# Fitting a minibinder to a MerR family regulator

An arginine stands beside a patch of valine, isoleucine and leucine on our target, a putative MerR family transcriptional regulator from Actinomycetes. With its long stem and charged tip, it offers both a packing surface and a salt bridge partner. A 67-residue minibinder meets this site with its first and third helices.

Target sequence: MQIGDAARMTGSSVRSLRHYEAEGLITPGRCANGHRDYCRTTIDDVVVIRGLLGHGLPIRLIRRLSDKGTRPIRDAILDPTEPDLRREIEDHVGALTRSIDELTLRRDALRELLTPPGPIIEPAR

Starting binder: MNETEKFALLIRVFRLEKAMREGPASGMTEAEIKAGARELLKEAKENMAKDDGYYQLAHRILKELIA

All structures and binding outcomes here are computed, not measured. Each candidate makes substitutions in the template, the best binder so far, and is compared with it.

## The hydrophobic patch around target Arg74

Q: Binder Phe14, on helix 1, rests against target Val48, Arg74, Ile77 and Leu78, while Leu57, on helix 3, meets target Asp44 and Val47. Does Phe14Val + Leu57Lys change the binder's hold?

A: Yes, the predicted hold is far weaker, and no reliable pose emerges. Shrinking one hydrophobic side chain and charging another could each contribute.

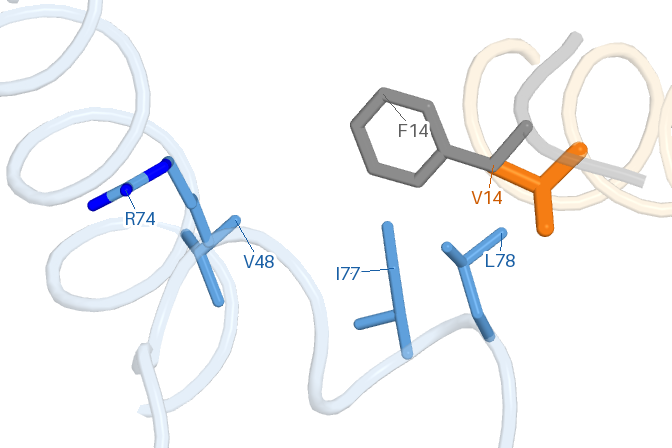
Phe14Val, with the old side chain gray, the new one orange, and target Val48, Arg74, Ile77 and Leu78 blue. Throughout, dashed lines are the polar contacts of just the one model drawn; the text counts only contacts that most of the models share.

Q: Binder Lys18 leans on target Leu78. What should we expect from Lys18Tyr + Leu57Arg, which also replaces the leucine beside target Val47?

A: Diminished predicted binding, again without a trustworthy pose. A positive charge may suit that valine poorly, though the tyrosine could share the blame.

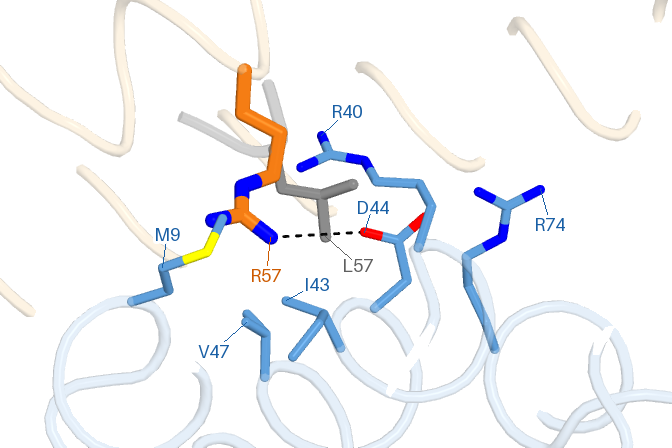
Leu57Arg near target Arg40, Asp44, Val47 and Arg74.

Q: Binder Gln56 only grazes target Met9, whereas Phe14 lies on the hydrophobic patch. Does Phe14Met + Gln56Leu enhance binding?

A: Yes, predicted binding improves, and this becomes the template. Met14 contacts target Val48, Arg74 and Leu78, while Leu56 remains peripheral. Flexible methionine may fit the patch better, but its effect is not isolated.

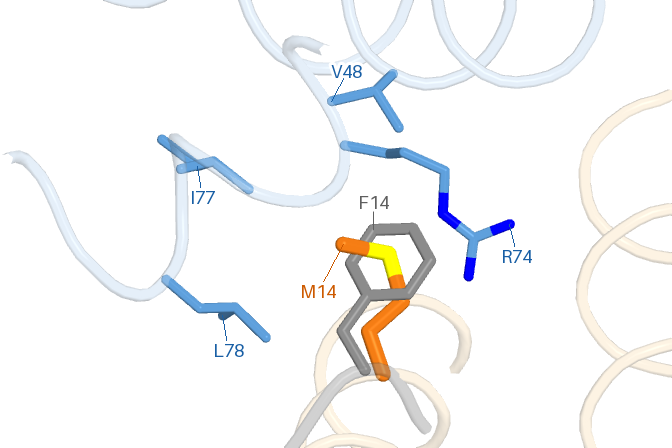
Phe14Met among target Val48, Arg74, Ile77 and Leu78.

## The rim near target Met9 and the flanking charges

Q: Binder Ala44, on helix 2, has no lasting target contact, and Gly53, on helix 3, skims target Met9, Thr10 and Val47. Does Ala44Leu + Gly53Pro strengthen the hold?

A: No, predicted binding stays roughly level, so the template stands. Pro53 settles against target Met9 and Thr10, a gain perhaps offset by binder Met14 leaving target Val48.

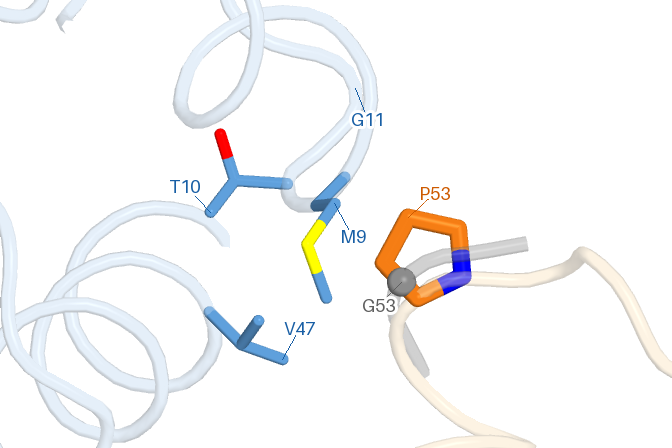
Gly53Pro beside target Met9, Thr10, Gly11 and Val47.

Q: Binder Glu17 forms a salt bridge with target Arg74, and Gly53 skims the rim. Does Glu17Gly + Gly53Phe push affinity up or down?

A: Down, by prediction. Phe53 covers target Met9, Thr10 and Gly11, but the Arg74 bridge disappears, as does one between binder Glu3 and target Arg50. Glycine may also loosen helix 1.

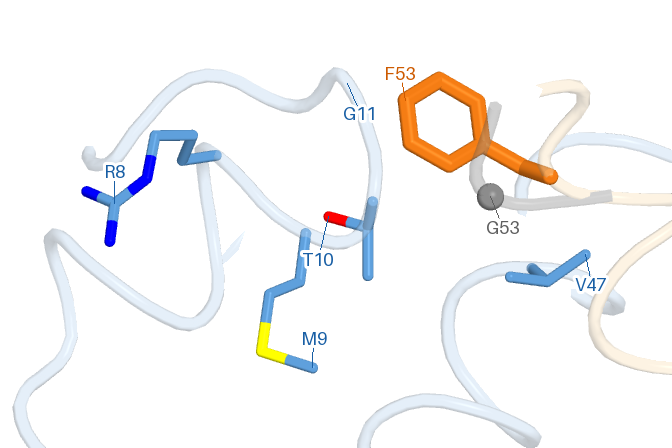
Gly53Phe beside target Met9, Thr10 and Gly11.

Q: Binder Lys18 touches target Leu78, and Asp51, in a binder loop, brushes target Met9. Does the Lys18Glu + Asp51Ser candidate hold on differently?

A: Yes, its modelled grip is much weaker. Glu18 still reaches Leu78, but binder Leu57 loses target Val47. Repulsion between Glu18 and nearby target Asp79 is possible, though the contacts do not establish it.

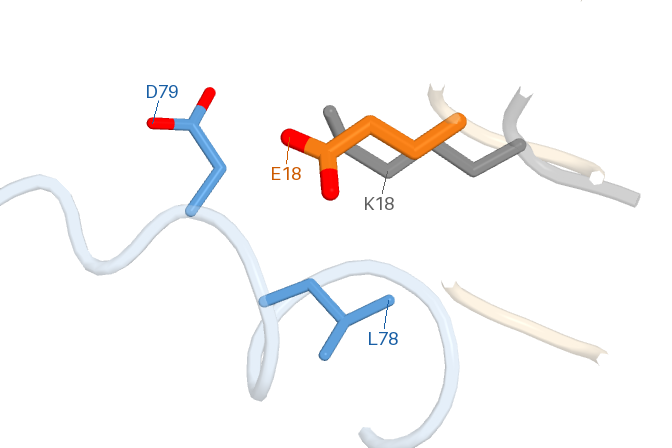
Lys18Glu beside target Leu78 and Asp79.

## Around target Val47 and His55

Q: Binder Tyr54 lies across target Val47, Arg50 and Gly51, hydrogen bonding to the glycine's backbone, while Glu17 pairs with target Arg74. What is the expected effect of Glu17Gln + Tyr54Ile?

A: Binding is expected to diminish. Ile54 keeps only Val47, and neutral Gln17 lets go of Arg74. Either loss could account for the drop.

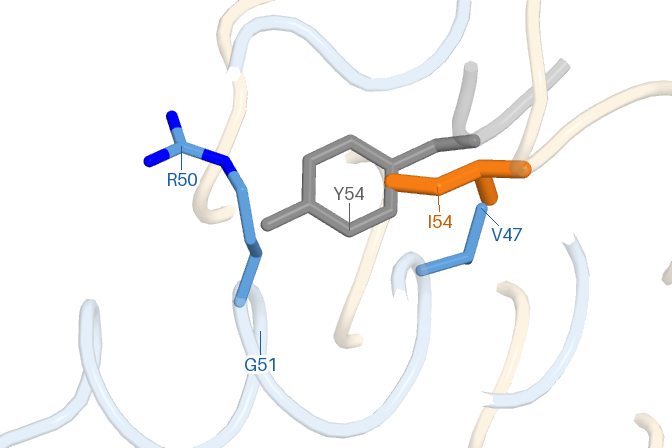
Tyr54Ile beside target Val47, Arg50 and Gly51.

Q: Binder Arg15 rests on target Leu78, and Leu57 on target Asp44 and Val47. Does Arg15Phe + Leu57Lys enhance binding?

A: No, predicted binding falls sharply, leaving no dependable pose. Every candidate with a positive residue 57 behaves this way, suggesting that the charge is poorly tolerated there.

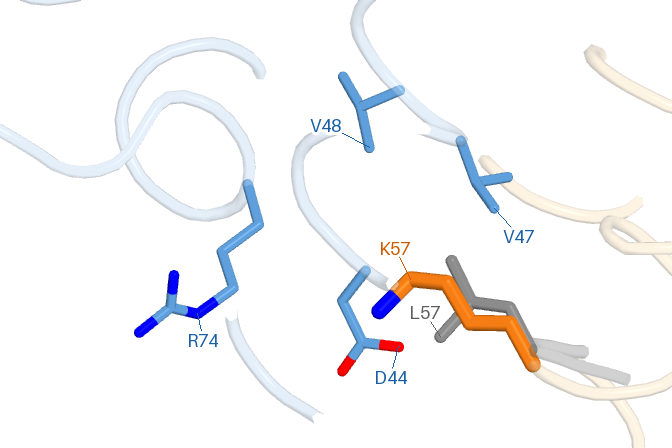
Leu57Lys among target Asp44, Val47, Val48 and Arg74.

Q: Binder Thr4 touches target His55, and Gly53 hardly reaches the rim around target Thr10. Does Thr4Ser + Gly53Ala strengthen the hold?

A: Yes, the computed hold is stronger, and both substitutions carry forward. Ser4 adds a hydrogen bond to His55, and Ala53 nestles against Thr10. Either may help, as may alanine's preference for helices.

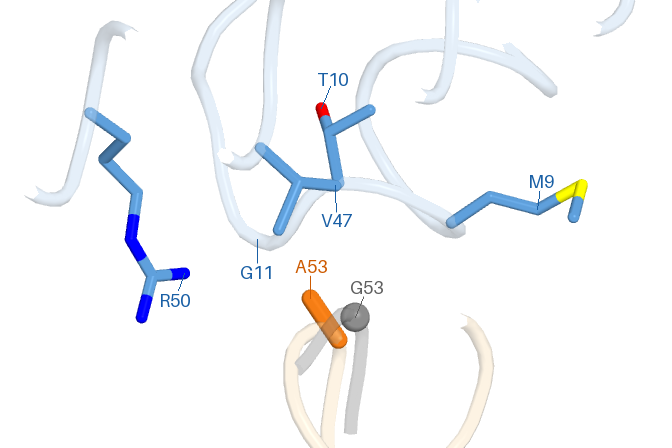
Gly53Ala near target Met9, Thr10 and Val47.

Q: With binder Arg15 on target Leu78 and Leu57 on target Asp44 and Val47, which way does Arg15Lys + Leu57Met move affinity?

A: Up, in the prediction, making this the template. Both residues keep their partners, and binder Arg21 regains a salt bridge to target Asp75 that the starting design had. Preserving each position's chemistry while changing its shape may let the helices seat better.

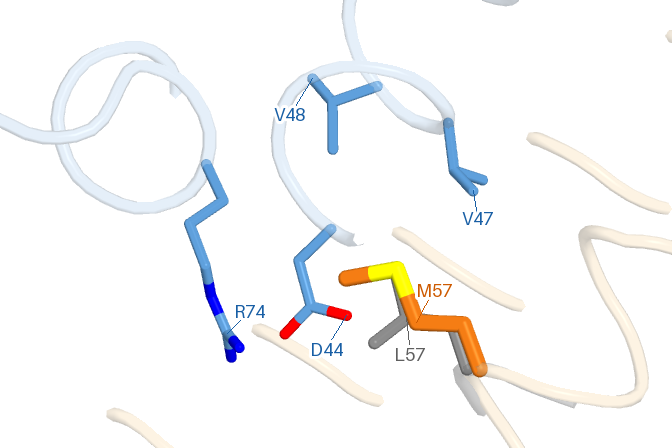
Leu57Met among target Asp44, Val47, Val48 and Arg74.

## Along the binder's contact helices

Q: Binder Met14 now contacts target Val48, Arg74 and Ile77, and Ala53 meets target Thr10. Does swapping in Met14Gln + Ala53Gln alter the hold?

A: Yes, it is predicted to loosen greatly. Gln14 hydrogen bonds to the Arg74 backbone and touches target Leu78, while Gln53 moves to target Met9. Binder Glu3 and Glu17 lose their salt bridges. A polar amide probably replaces hydrophobic packing poorly.

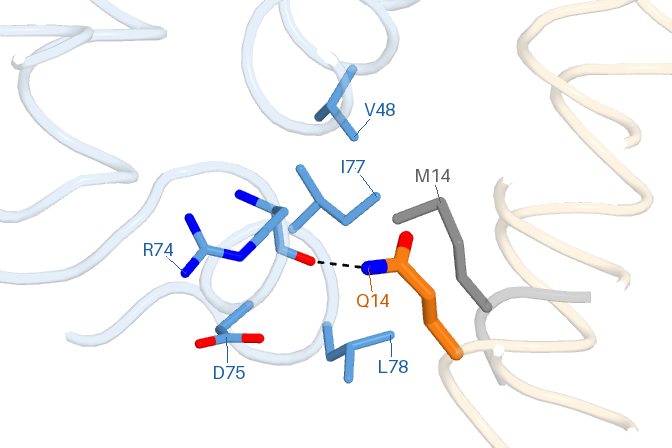
Met14Gln among target Val48, Arg74, Ile77 and Leu78.

Q: Binder Ser4 hydrogen bonds to target His55. Binder Arg60 bridges to target Asp44 and touches target Arg40, despite the like charges of Arg40 and nearby Arg74. What should Ser4Lys + Arg60Val do?

A: It is expected to diminish binding greatly. The pose shifts, Lys4 finds no steady partner, and Val60 merely brushes target Val93. The lost polar contacts may have kept the binder aligned.

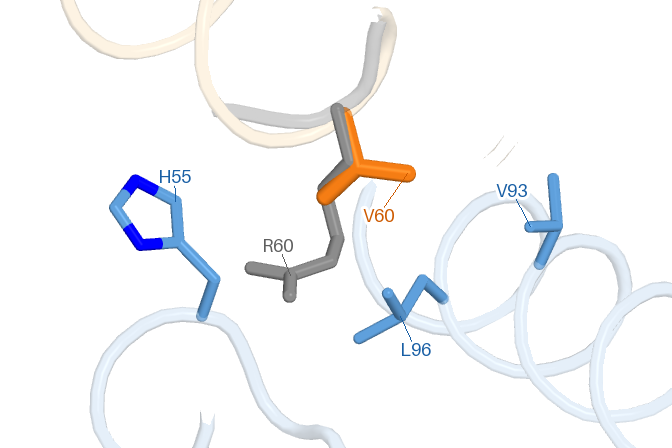
Arg60Val, with the old binder overlaid on the new pose, near target His55, Val93 and Leu96.

Q: Binder Ser4 engages target His55, and Lys15 lies against target Leu78. Does Ser4Leu + Lys15Met enhance binding?

A: No, computed binding is much reduced. Leu4 touches His55 but cannot make the hydrogen bond, Met15 scarcely reaches Leu78, and binder Glu17 loses its salt bridge. Extra hydrophobicity apparently does not repay those losses.

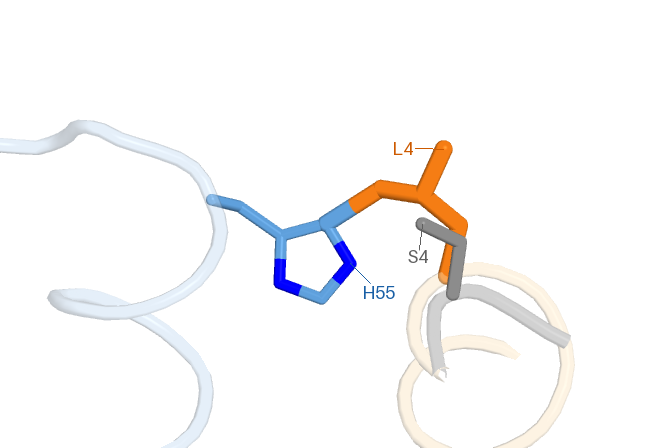
Ser4Leu beside target His55.

Q: Binder Tyr54 spans target Val47, Arg50 and Gly51, and Ser4 bonds to target His55. Does Ser4Thr + Tyr54Val strengthen the hold?

A: No, predicted binding gets far weaker. Thr4 only grazes His55, Val54 only grazes Val47, and binder Glu3 loses its bridge. Valine is probably too short to stand in for the ring.

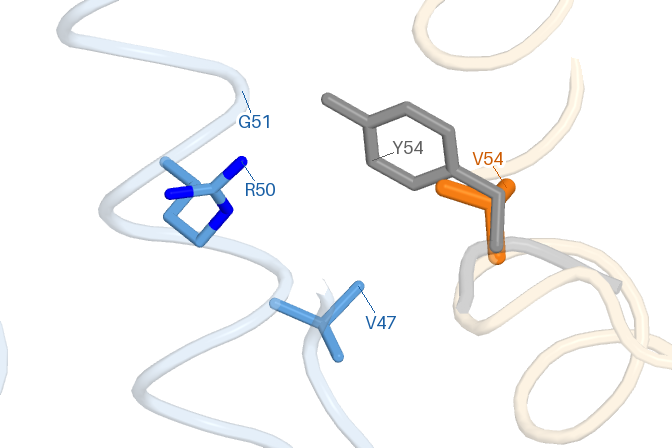
Tyr54Val beside target Val47, Arg50 and Gly51.

Q: Binder Phe7 covers target Gly51, Leu52 and His55, and Ala53 touches target Thr10. Does Phe7Met + Ala53Pro raise or lower affinity?

A: It lowers modelled affinity. Met7 keeps the same partners and Pro53 adds target Met9, but binder Glu3 and Tyr54 lose target Arg50, and Ser4 no longer presses against His55. Either substitution may subtly reseat the helices.

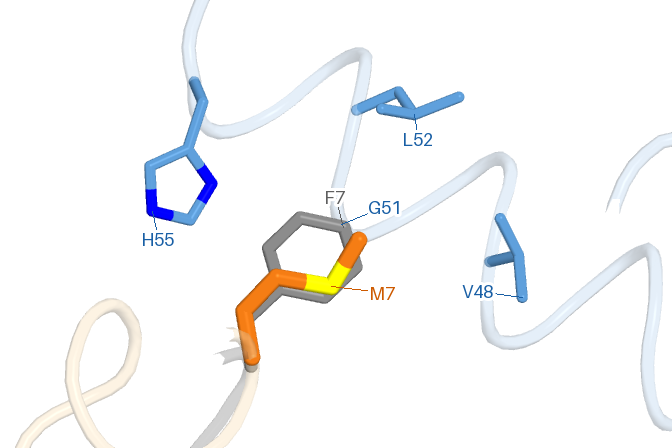
Phe7Met among target Val48, Gly51, Leu52 and His55.

Q: Binder Arg21 pairs with target Asp75, and Tyr54 rests on target Val47, Arg50 and Gly51. Does Arg21Ala + Tyr54Arg change the grip?

A: Yes, the predicted grip weakens. Ala21 cannot reach Asp75, Arg54 retains only Val47, and binder Glu3 again loses Arg50. The missing bridges and the missing ring could all contribute.

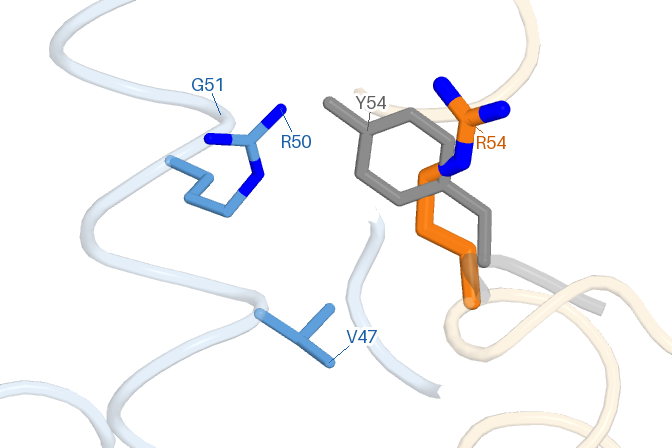
Tyr54Arg beside target Val47, Arg50 and Gly51.

## The whole interface

The best design carries Thr4Ser + Phe14Met + Arg15Lys + Gly53Ala + Gln56Leu + Leu57Met. It is predicted to bind far better than the starting binder, with a confidently modelled interface.

Final binder: MNESEKFALLIRVMKLEKAMREGPASGMTEAEIKAGARELLKEAKENMAKDDAYYLMAHRILKELIA

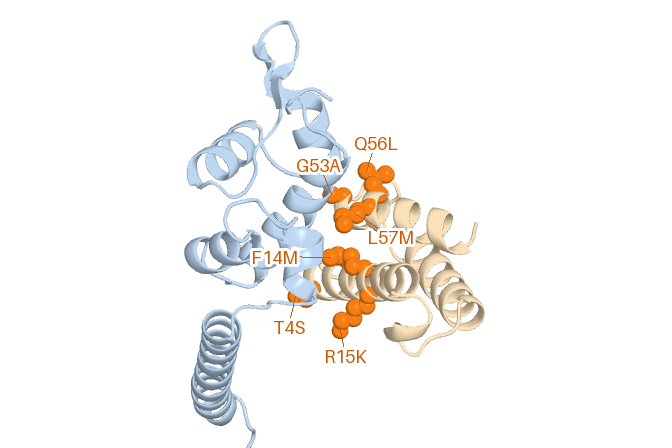
The final complex, with the target pale blue, the binder pale orange, and side chains that differ from the start as orange spheres.

Because substitutions come in pairs, preferences at single positions are inferences. The predictions favor a hydrophobic center, with flexible methionines at binder positions 14 and 57 against target Val47, Val48 and Ile77. Beside them, they favor the aromatic rings of binder Phe7 and Tyr54 over target Gly51, a hydrogen-bonding serine at position 4 for target His55, and a small alanine at 53 for target Thr10.

Around that center, the predictions favor complementary charges: binder Glu3, Glu17, Arg21 and Arg60 facing target Arg50, Arg74, Asp75 and Asp44, respectively, with binder lysines 15 and 18 lying on target Leu78. They argue against a positive charge at binder position 57, a small or polar residue at 14, an acid at 18, a bulky residue at 4, and giving up the ring at 54.